# Antibody Fv variants against a bacterial toxin

Target, a bacterial toxin: MKPINWNSDKNVALKIERGVSFEEVLVAISQGALLDVVIHPNEEKYQNQRIFIVRIRGYAYLVPFVETDGEIFLKTVIPSRNATKRYISKGKNNE

Starting Fv, numbered sequentially along each chain: VH: QVQLVQSGAEVKKPGASVKVSCKAFGYSFLYYIIHWVRQAPGQGLEWVGWILPRFGFTNYAQKFQGRVTMTRDTSISTAYMELSRLRSDDTAVYYCARNHQGQYHLAIWGQGTMVTVSS VL: DIQMTQSPSSVSASVGDRVTIACRASESVYDALNWYQQRPGKAPQLLIYAADDLESGVPSRFSGSGSGTDFTLTINSLQPEDFATYYCQQSYNVPFTFGGGTKLEIK

Structure prediction before any mutation:
Amino acid sequence: MKPINWNSDKNVALKIERGVSFEEVLVAISQGALLDVVIHPNEEKYQNQRIFIVRIRGYAYLVPFVETDGEIFLKTVIPSRNATKRYISKGKNNE
Amino acid sequence: QVQLVQSGAEVKKPGASVKVSCKAFGYSFLYYIIHWVRQAPGQGLEWVGWILPRFGFTNYAQKFQGRVTMTRDTSISTAYMELSRLRSDDTAVYYCARNHQGQYHLAIWGQGTMVTVSS
Amino acid sequence: DIQMTQSPSSVSASVGDRVTIACRASESVYDALNWYQQRPGKAPQLLIYAADDLESGVPSRFSGSGSGTDFTLTINSLQPEDFATYYCQQSYNVPFTFGGGTKLEIK
């Protein structure tokens, strides 16, 4: 299996700014919380880029990645309301 | 058409192993999770585990941990489930299934593979 | 593991009847609840996903409701082809457990 890597400075920024980390993404995948793998929606800018959709603490996150011969490189971790509605909860229970 | 075609029925003795295949047609095999579900005669459905073919990521129900191995051969778009140390209560139809549009709801099912374990 | 309790285990009904099948999860699965129909000798077929979304090609007499822990499958105006076994399944967290099934039999 190819190694999964990321930029360490980006990971620190994610922890501070979004309360999420690439380590949590790996834990989610290993615990079966990988919801989907999709093609990047902006194919013109991000050709051949795919996205892991993962569940972390009841919410869906988009994890764009690139794959080379030597590695899988995670680009960022983005919270997604649309993915949460599609894969987890439609929000009809907003009480 | 998207289709999953499974290997034929198997008869095994207790203590043996079985390997069931699931060949995918009509879609890009690598990035869709394949689930394995079994059903003992006259019983309900039981989730065994899943595999993501591109990376070989797997997750198994705890009941099968240590006895089940899920693999794939990406060159022939085929997933496999191997169950070892078989016992009579492993007698079941084993299904492979894939989601429809990438959720865990299982929209595409293989035809099932009967595995009979008898002495 | 999330336990899925399905009731009743069987129901006897006539063509034209309305049938309701219940499914309860041991903890919240939000809307990640699916329903399958299985005819004898056949693989299961998806009816409803995400609690209340009807799969393409499934007749509108089938409907799902509920969220969190309590879910219901309803069949309005039962047809002869609806006599089958029905399973709920949570798809929130592995293992993706199924209910015990409800066998719908002709009266």

All structures and binding effects described here are computed predictions, not measurements.

## Heavy CDR-H1, CDR-H3 and accompanying positions

With the starting Fv as the reference, heavy Y31A/G102Y sharply lowers predicted affinity. Heavy Tyr31 lies against target Val37 and Arg50 and hydrogen-bonds to Glu67, while heavy Gly102 only grazes target Asp36 and Tyr87. Alanine gives up both ring and hydroxyl, and tyrosine adds bulk to CDR-H3. The mutant cannot be placed reliably on the target, and neither substitution can be singled out.

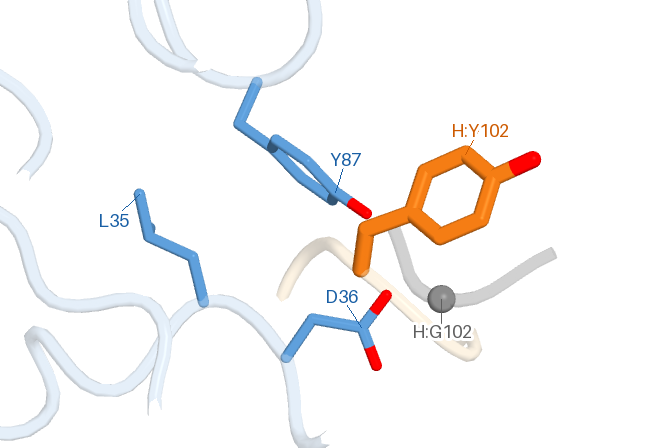
Heavy G102Y near target Leu35, Asp36 and Tyr87, with the old side chain gray, the new one orange and target residues blue. These views use one predicted model apiece and draw its polar contacts as dashes; the text counts only contacts that most of the models share.

Heavy L52E/G102Y with light A51D is predicted to be strongly destabilizing for binding. In the reference, heavy Leu52 rests on target Val37, and light Ala51 has no lasting contact. Glutamate puts a charge at a nonpolar contact, a plausible cost, but the mutant's pose is uncertain and the other substitutions may contribute.

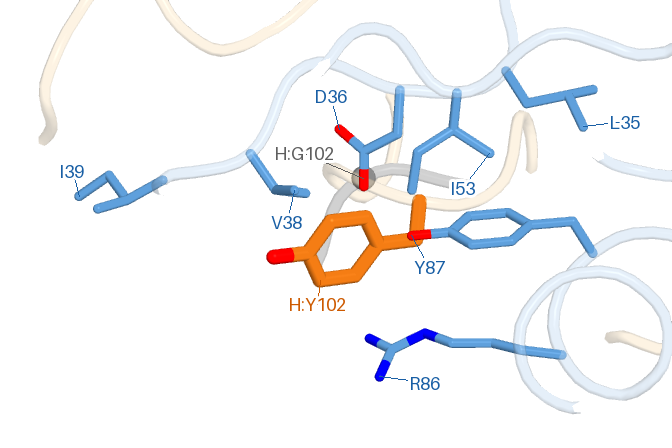
Heavy G102Y overlaid on the reference pose, with target Asp36, Val38, Arg86 and Tyr87.

## Light CDR-L1

The light D31S mutant is a weaker predicted binder than the reference. Light Asp31 shares a backbone hydrogen bond with target Ile88, touches Ser89 and Lys90, and hydrogen-bonds to the Lys90 backbone. Serine is shorter and uncharged, so it may hold this stretch less well in the starting Fv, although there is no dependable pose to confirm that.

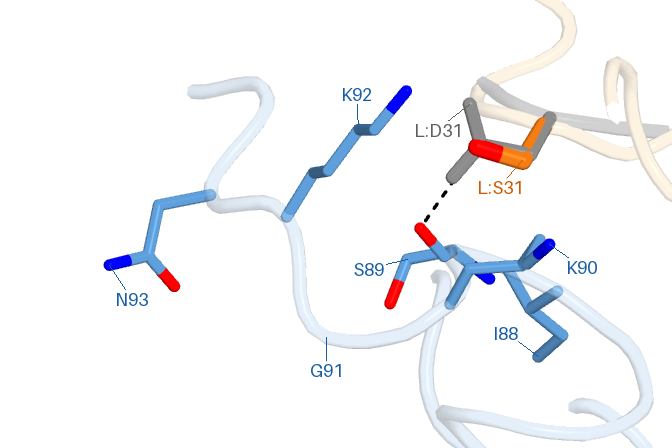
Light D31S beside target Ile88, Ser89, Lys90 and Lys92.

## The heavy-chain loops, from target Phe52 to Tyr87

Relative to the reference, heavy F55S greatly lowers computed affinity. Heavy Phe55, in CDR-H2, sets its ring against target Phe52, Phe65, Glu67 and Ile72, a mostly hydrophobic patch. A small, polar serine probably cannot cover that surface, and the mutant has no well-defined binding position.

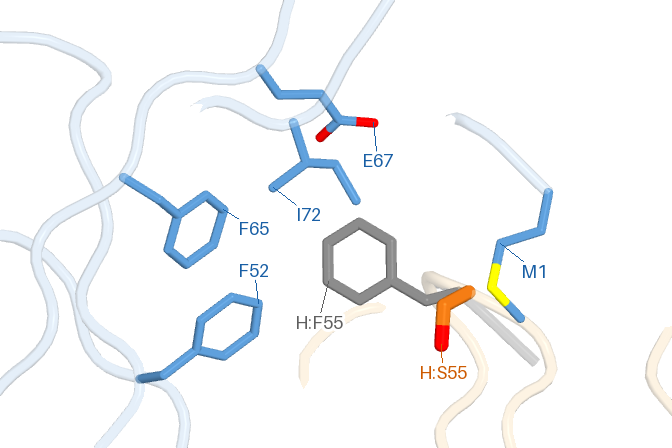
Heavy F55S overlaid on the reference pose, with target Phe52, Phe65, Glu67 and Ile72.

For heavy F55R/G102Y, the predicted verdict is a large destabilization of binding. Arginine could in principle pair with target Glu67, but it is a poor substitute for a phenyl ring among the nonpolar neighbors. The new contacts are unresolved, and the effect cannot be separated from that of heavy Tyr102.

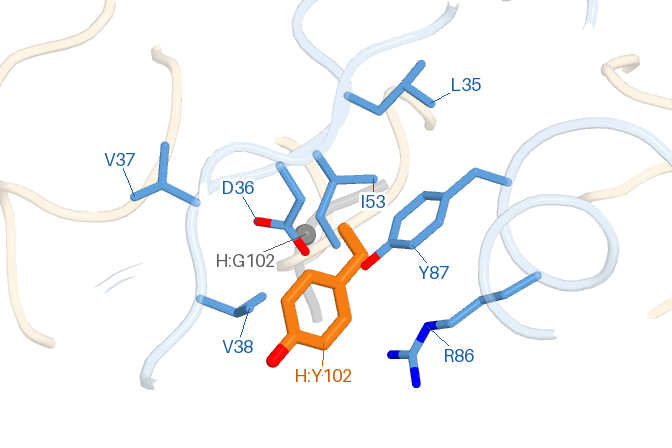
Heavy G102Y overlaid on the reference pose, near target Asp36, Val37, Val38 and Tyr87.

The heavy G102I mutant is expected to bind far more weakly than the reference. Replacing the glycine that brushes target Asp36 and Tyr87 is enough to leave the complex without a reliable pose. In this version of CDR-H3, a β-branched side chain may crowd the target or restrict a backbone shape that glycine allows.

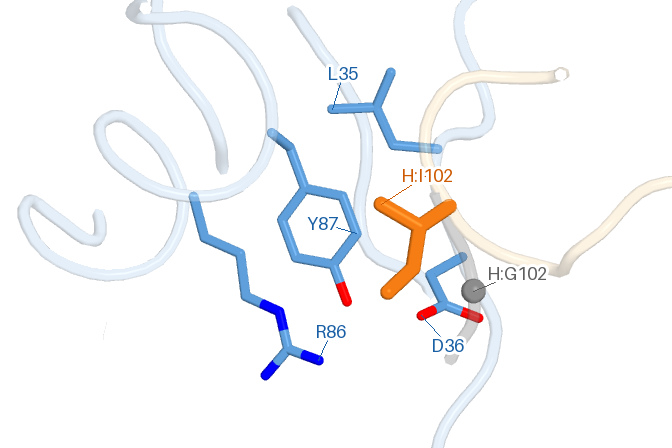
Heavy G102I with target Leu35, Asp36, Arg86 and Tyr87.

Against the reference, heavy Y31N with light A50G cuts predicted affinity steeply. Asparagine can form hydrogen bonds but lacks the reach and flat face that heavy Tyr31 offers target Val37, Arg50 and Glu67. Light Ala50 bonds to target Lys90 through its backbone, which glycine retains but makes more flexible. No trustworthy pose emerges, and either substitution could be responsible.

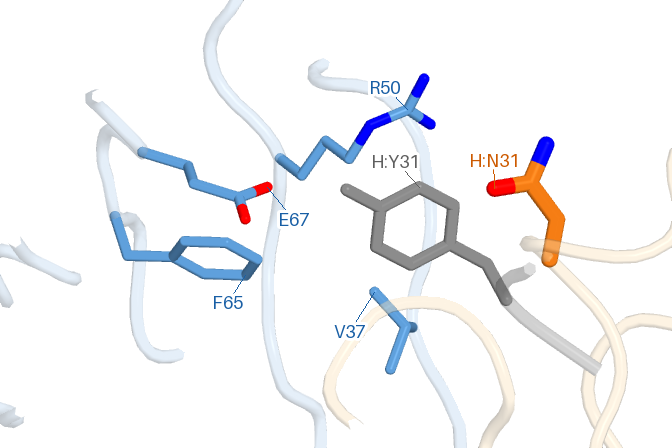
Heavy Y31N with target Val37, Arg50, Phe65 and Glu67.

Heavy F55V/G102I is modelled as severely destabilizing for binding. Valine is hydrophobic but probably too short to span the patch around target Phe52 and Phe65. The mutant's contacts are uncertain, and because heavy G102I is very costly alone, this result says little about valine itself.

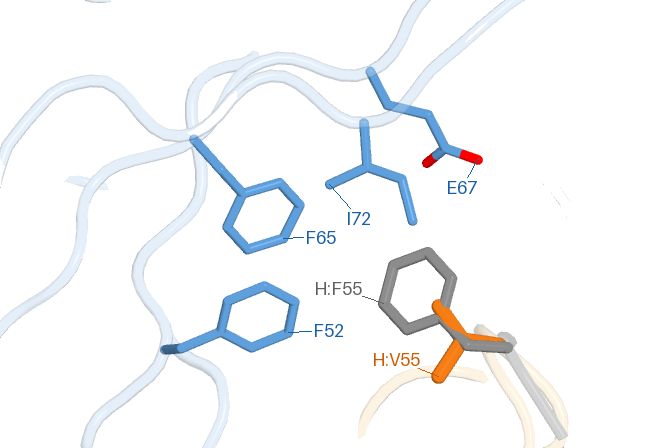
Heavy F55V overlaid on the reference pose, with target Phe52, Phe65, Glu67 and Ile72.

The heavy Q101T mutant is a weaker binder than the reference in the prediction. Heavy Gln101 makes only glancing contact with target Asp36 and Arg86, and the threonine mutant cannot be positioned with confidence. The contacts do not explain this loss.

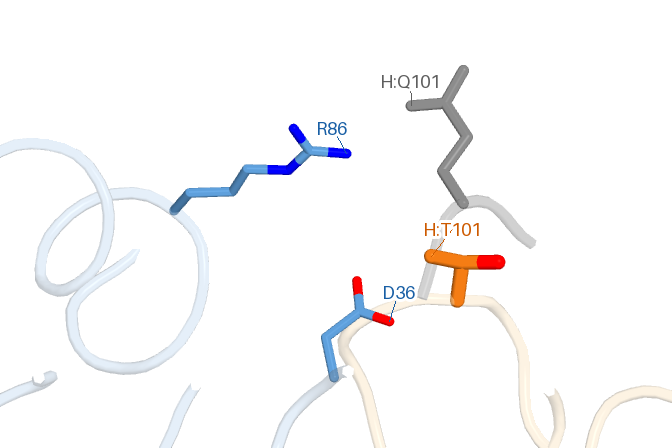
Heavy Q101T with target Asp36 and Arg86.

Compared with the reference, heavy F55N lowers modelled affinity by a wide margin. No settled pose results, but the likely cause is the same as for serine: a small polar group cannot replace ring packing against target Phe52, Phe65 and Ile72.

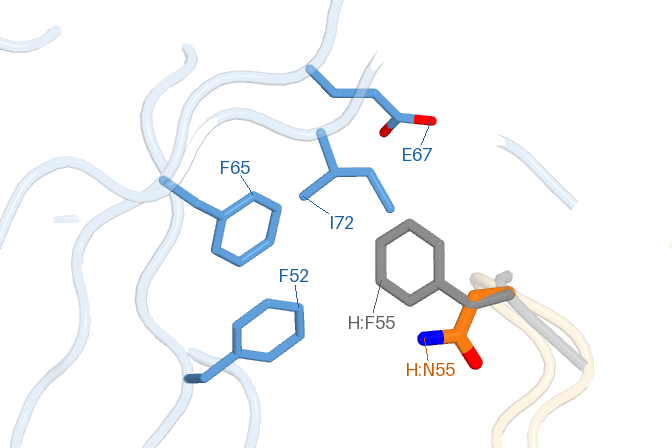
Heavy F55N overlaid on the reference pose, with target Phe52, Phe65, Glu67 and Ile72.

The computed verdict on heavy F55D is that it strongly destabilizes binding. Aspartate removes the ring and would bring a negative charge close to target Glu67. Repulsion may add to the lost packing, though the mutant's placement is too uncertain to tell.

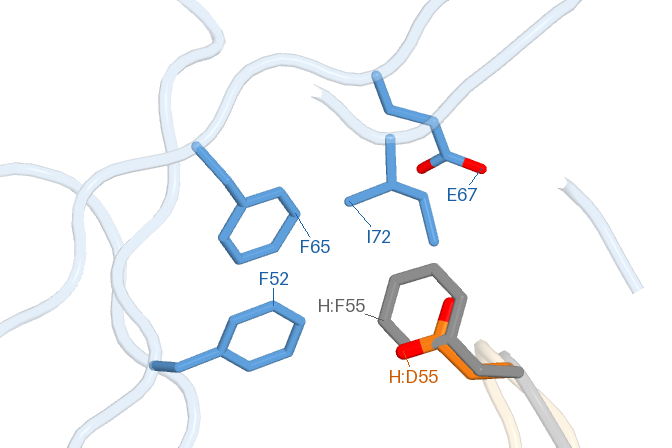
Heavy F55D overlaid on the reference pose, with target Phe52, Phe65, Glu67 and Ile72.

The heavy Y104P mutant is a stronger predicted binder than the reference. Heavy Tyr104 hardly reaches target Leu35, whereas proline sits against Tyr87 in a target helix. Heavy Asn99 also gains a hydrogen bond to target Asp36, while heavy Asn59 loses one to the backbone of target Ser30. Proline restricts the backbone and may hold CDR-H3 in a shape that suits this surface. This mutant becomes the reference.

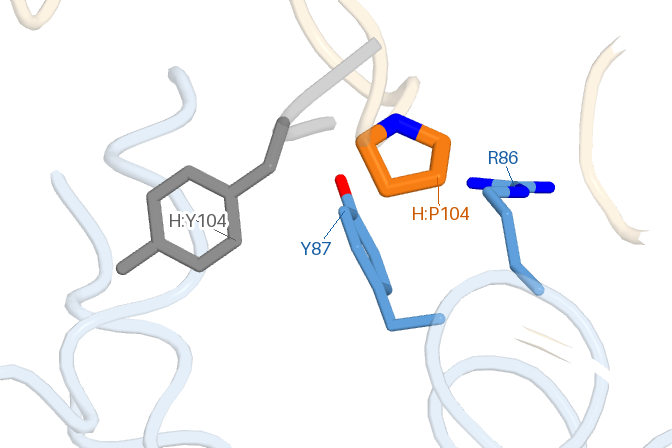
Heavy Y104P with target Arg86 and Tyr87, the earlier binder overlaid on the new pose.

## Heavy CDR-H2 and light CDR-L3

With the new reference as the baseline, heavy F57W with light F96M greatly raises predicted affinity. Heavy Phe57 touches target Met1, Ile29 and Phe52. Tryptophan gives up Met1, keeps the others and extends to target Ile4, Leu34 and Ile72. Light position 96 has no persistent target contact before or after. Wider coverage of nonpolar surface by the indole is a plausible explanation, but neither substitution is tested alone. Both are carried into the reference.

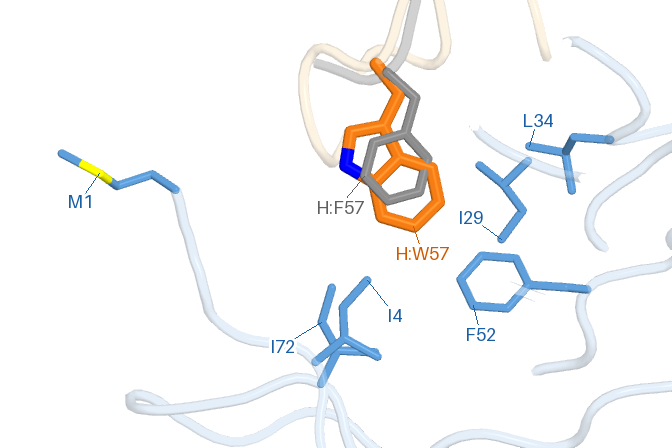
Heavy F57W with target Met1, Ile4, Ile29, Leu34, Phe52 and Ile72.

## Heavy-chain loops and light CDR-L1

Heavy Q103G/H105G with light D31S is predicted to stabilize binding. Heavy position 103 keeps its backbone hydrogen bond to target Tyr87, heavy position 105 still makes no steady contact, and heavy Pro104 now also reaches target Arg86. Light Ser31 preserves the hydrogen bonds to the backbones of target Ile88 and Lys90 and the contact with Ser89, but loses the packing against Lys90.

The glycines may let CDR-H3 settle against the helix. Light D31S is unfavorable alone in the starting Fv, so here it may be either tolerated or outweighed. All three substitutions pass into the reference.

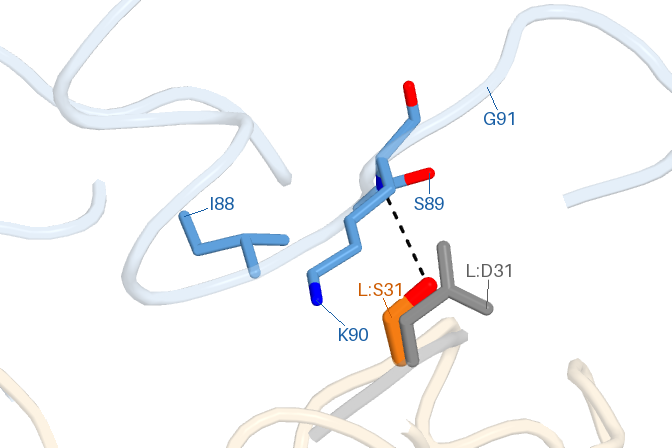
Light D31S with target Ile88, Ser89, Lys90 and Gly91.

The mutant combining heavy F55L with light Y30N/A32G is expected to bind far more weakly than the reference. Heavy Leu55 retains target Phe52 and Ile72 but misses Phe65 and Glu67, and heavy Trp57 loses target Leu34 and Ile72. Light Asn30 keeps target Ser89 but lacks the tyrosine's contact with Ile88. Light Gly32 only skims target Ile88, without the backbone hydrogen bond that alanine makes. Both patches appear to loosen, so the loss cannot be assigned to one substitution.

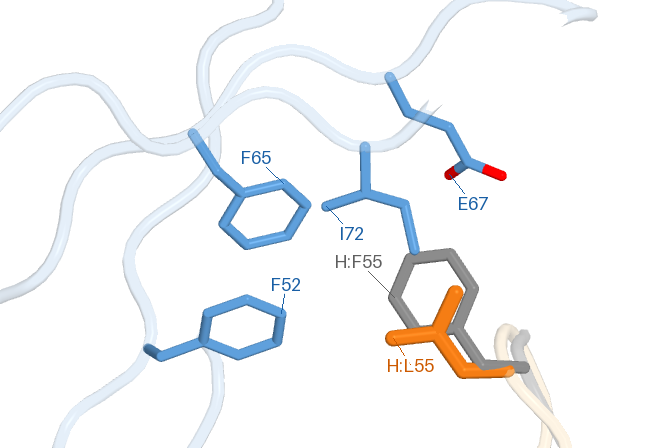
Heavy F55L with target Phe52, Phe65, Glu67 and Ile72.

Heavy G102Y keeps predicted affinity at about the level of the reference. In the remodelled loop, the heavy Gly102 backbone hydrogen-bonds to target Asp36, Arg86 and Tyr87. Tyrosine loses the Tyr87 bond and adds packing against target Val38, apparently an even trade. This loop can therefore accommodate a large residue here, which need not be true of the starting loop. The reference keeps glycine.

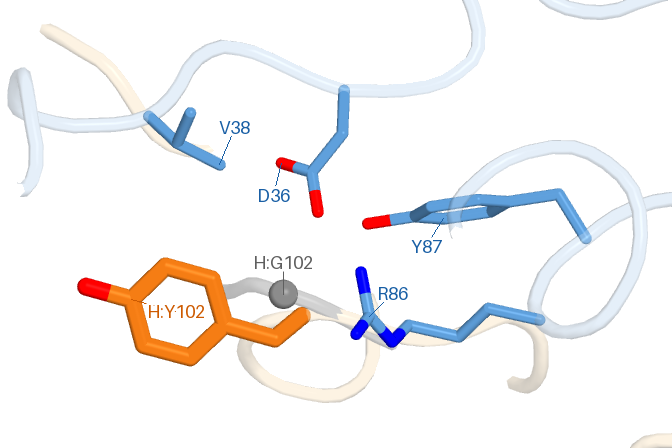
Heavy G102Y with target Asp36, Val38, Arg86 and Tyr87.

## The whole interface

The best design carries heavy F57W/Q103G/Y104P/H105G and light D31S/F96M. It is predicted to bind far better than the starting Fv, and its interface is modelled with confidence.

Final Fv: VH: QVQLVQSGAEVKKPGASVKVSCKAFGYSFLYYIIHWVRQAPGQGLEWVGWILPRFGWTNYAQKFQGRVTMTRDTSISTAYMELSRLRSDDTAVYYCARNHQGGPGLAIWGQGTMVTVSS VL: DIQMTQSPSSVSASVGDRVTIACRASESVYSALNWYQQRPGKAPQLLIYAADDLESGVPSRFSGSGSGTDFTLTINSLQPEDFATYYCQQSYNVPMTFGGGTKLEIK

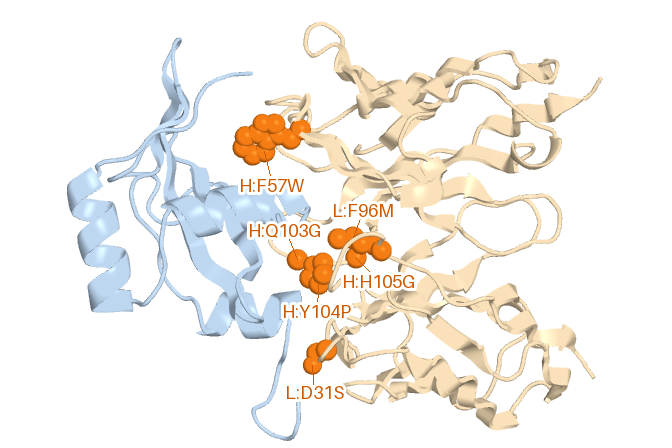
The final complex, with the target pale blue, the binder pale orange and side chains that differ from the start as orange spheres.

The predictions favor large aromatic side chains in CDR-H2 over the hydrophobic patch around target Phe52 and Ile72. Heavy Phe55 has the most direct support, and heavy Trp57 is favored in combination with light Met96. They also favor keeping heavy Tyr31 and Leu52 against target Val37, although these are only ever replaced alongside other residues.

In CDR-H3, the preference seems to be for a loop shape that presents its backbone to target Asp36, Arg86 and Tyr87. That means proline at heavy position 104, glutamine retained at 101, and glycines at 103 and 105 as part of a combined change, with glycine or tyrosine at 102 in that setting. On the light chain, the favored design keeps the Tyr30 ring and the CDR-L1 backbone against target Ile88, with light Asp52 and Asp53 forming salt bridges to target Lys90.

The predictions argue against small polar or charged residues at heavy position 55 and, at least in the starting loop, against β-branched residues at heavy positions 101 and 102. They also disfavor trimming the CDR-H2 and CDR-L1 contacts together.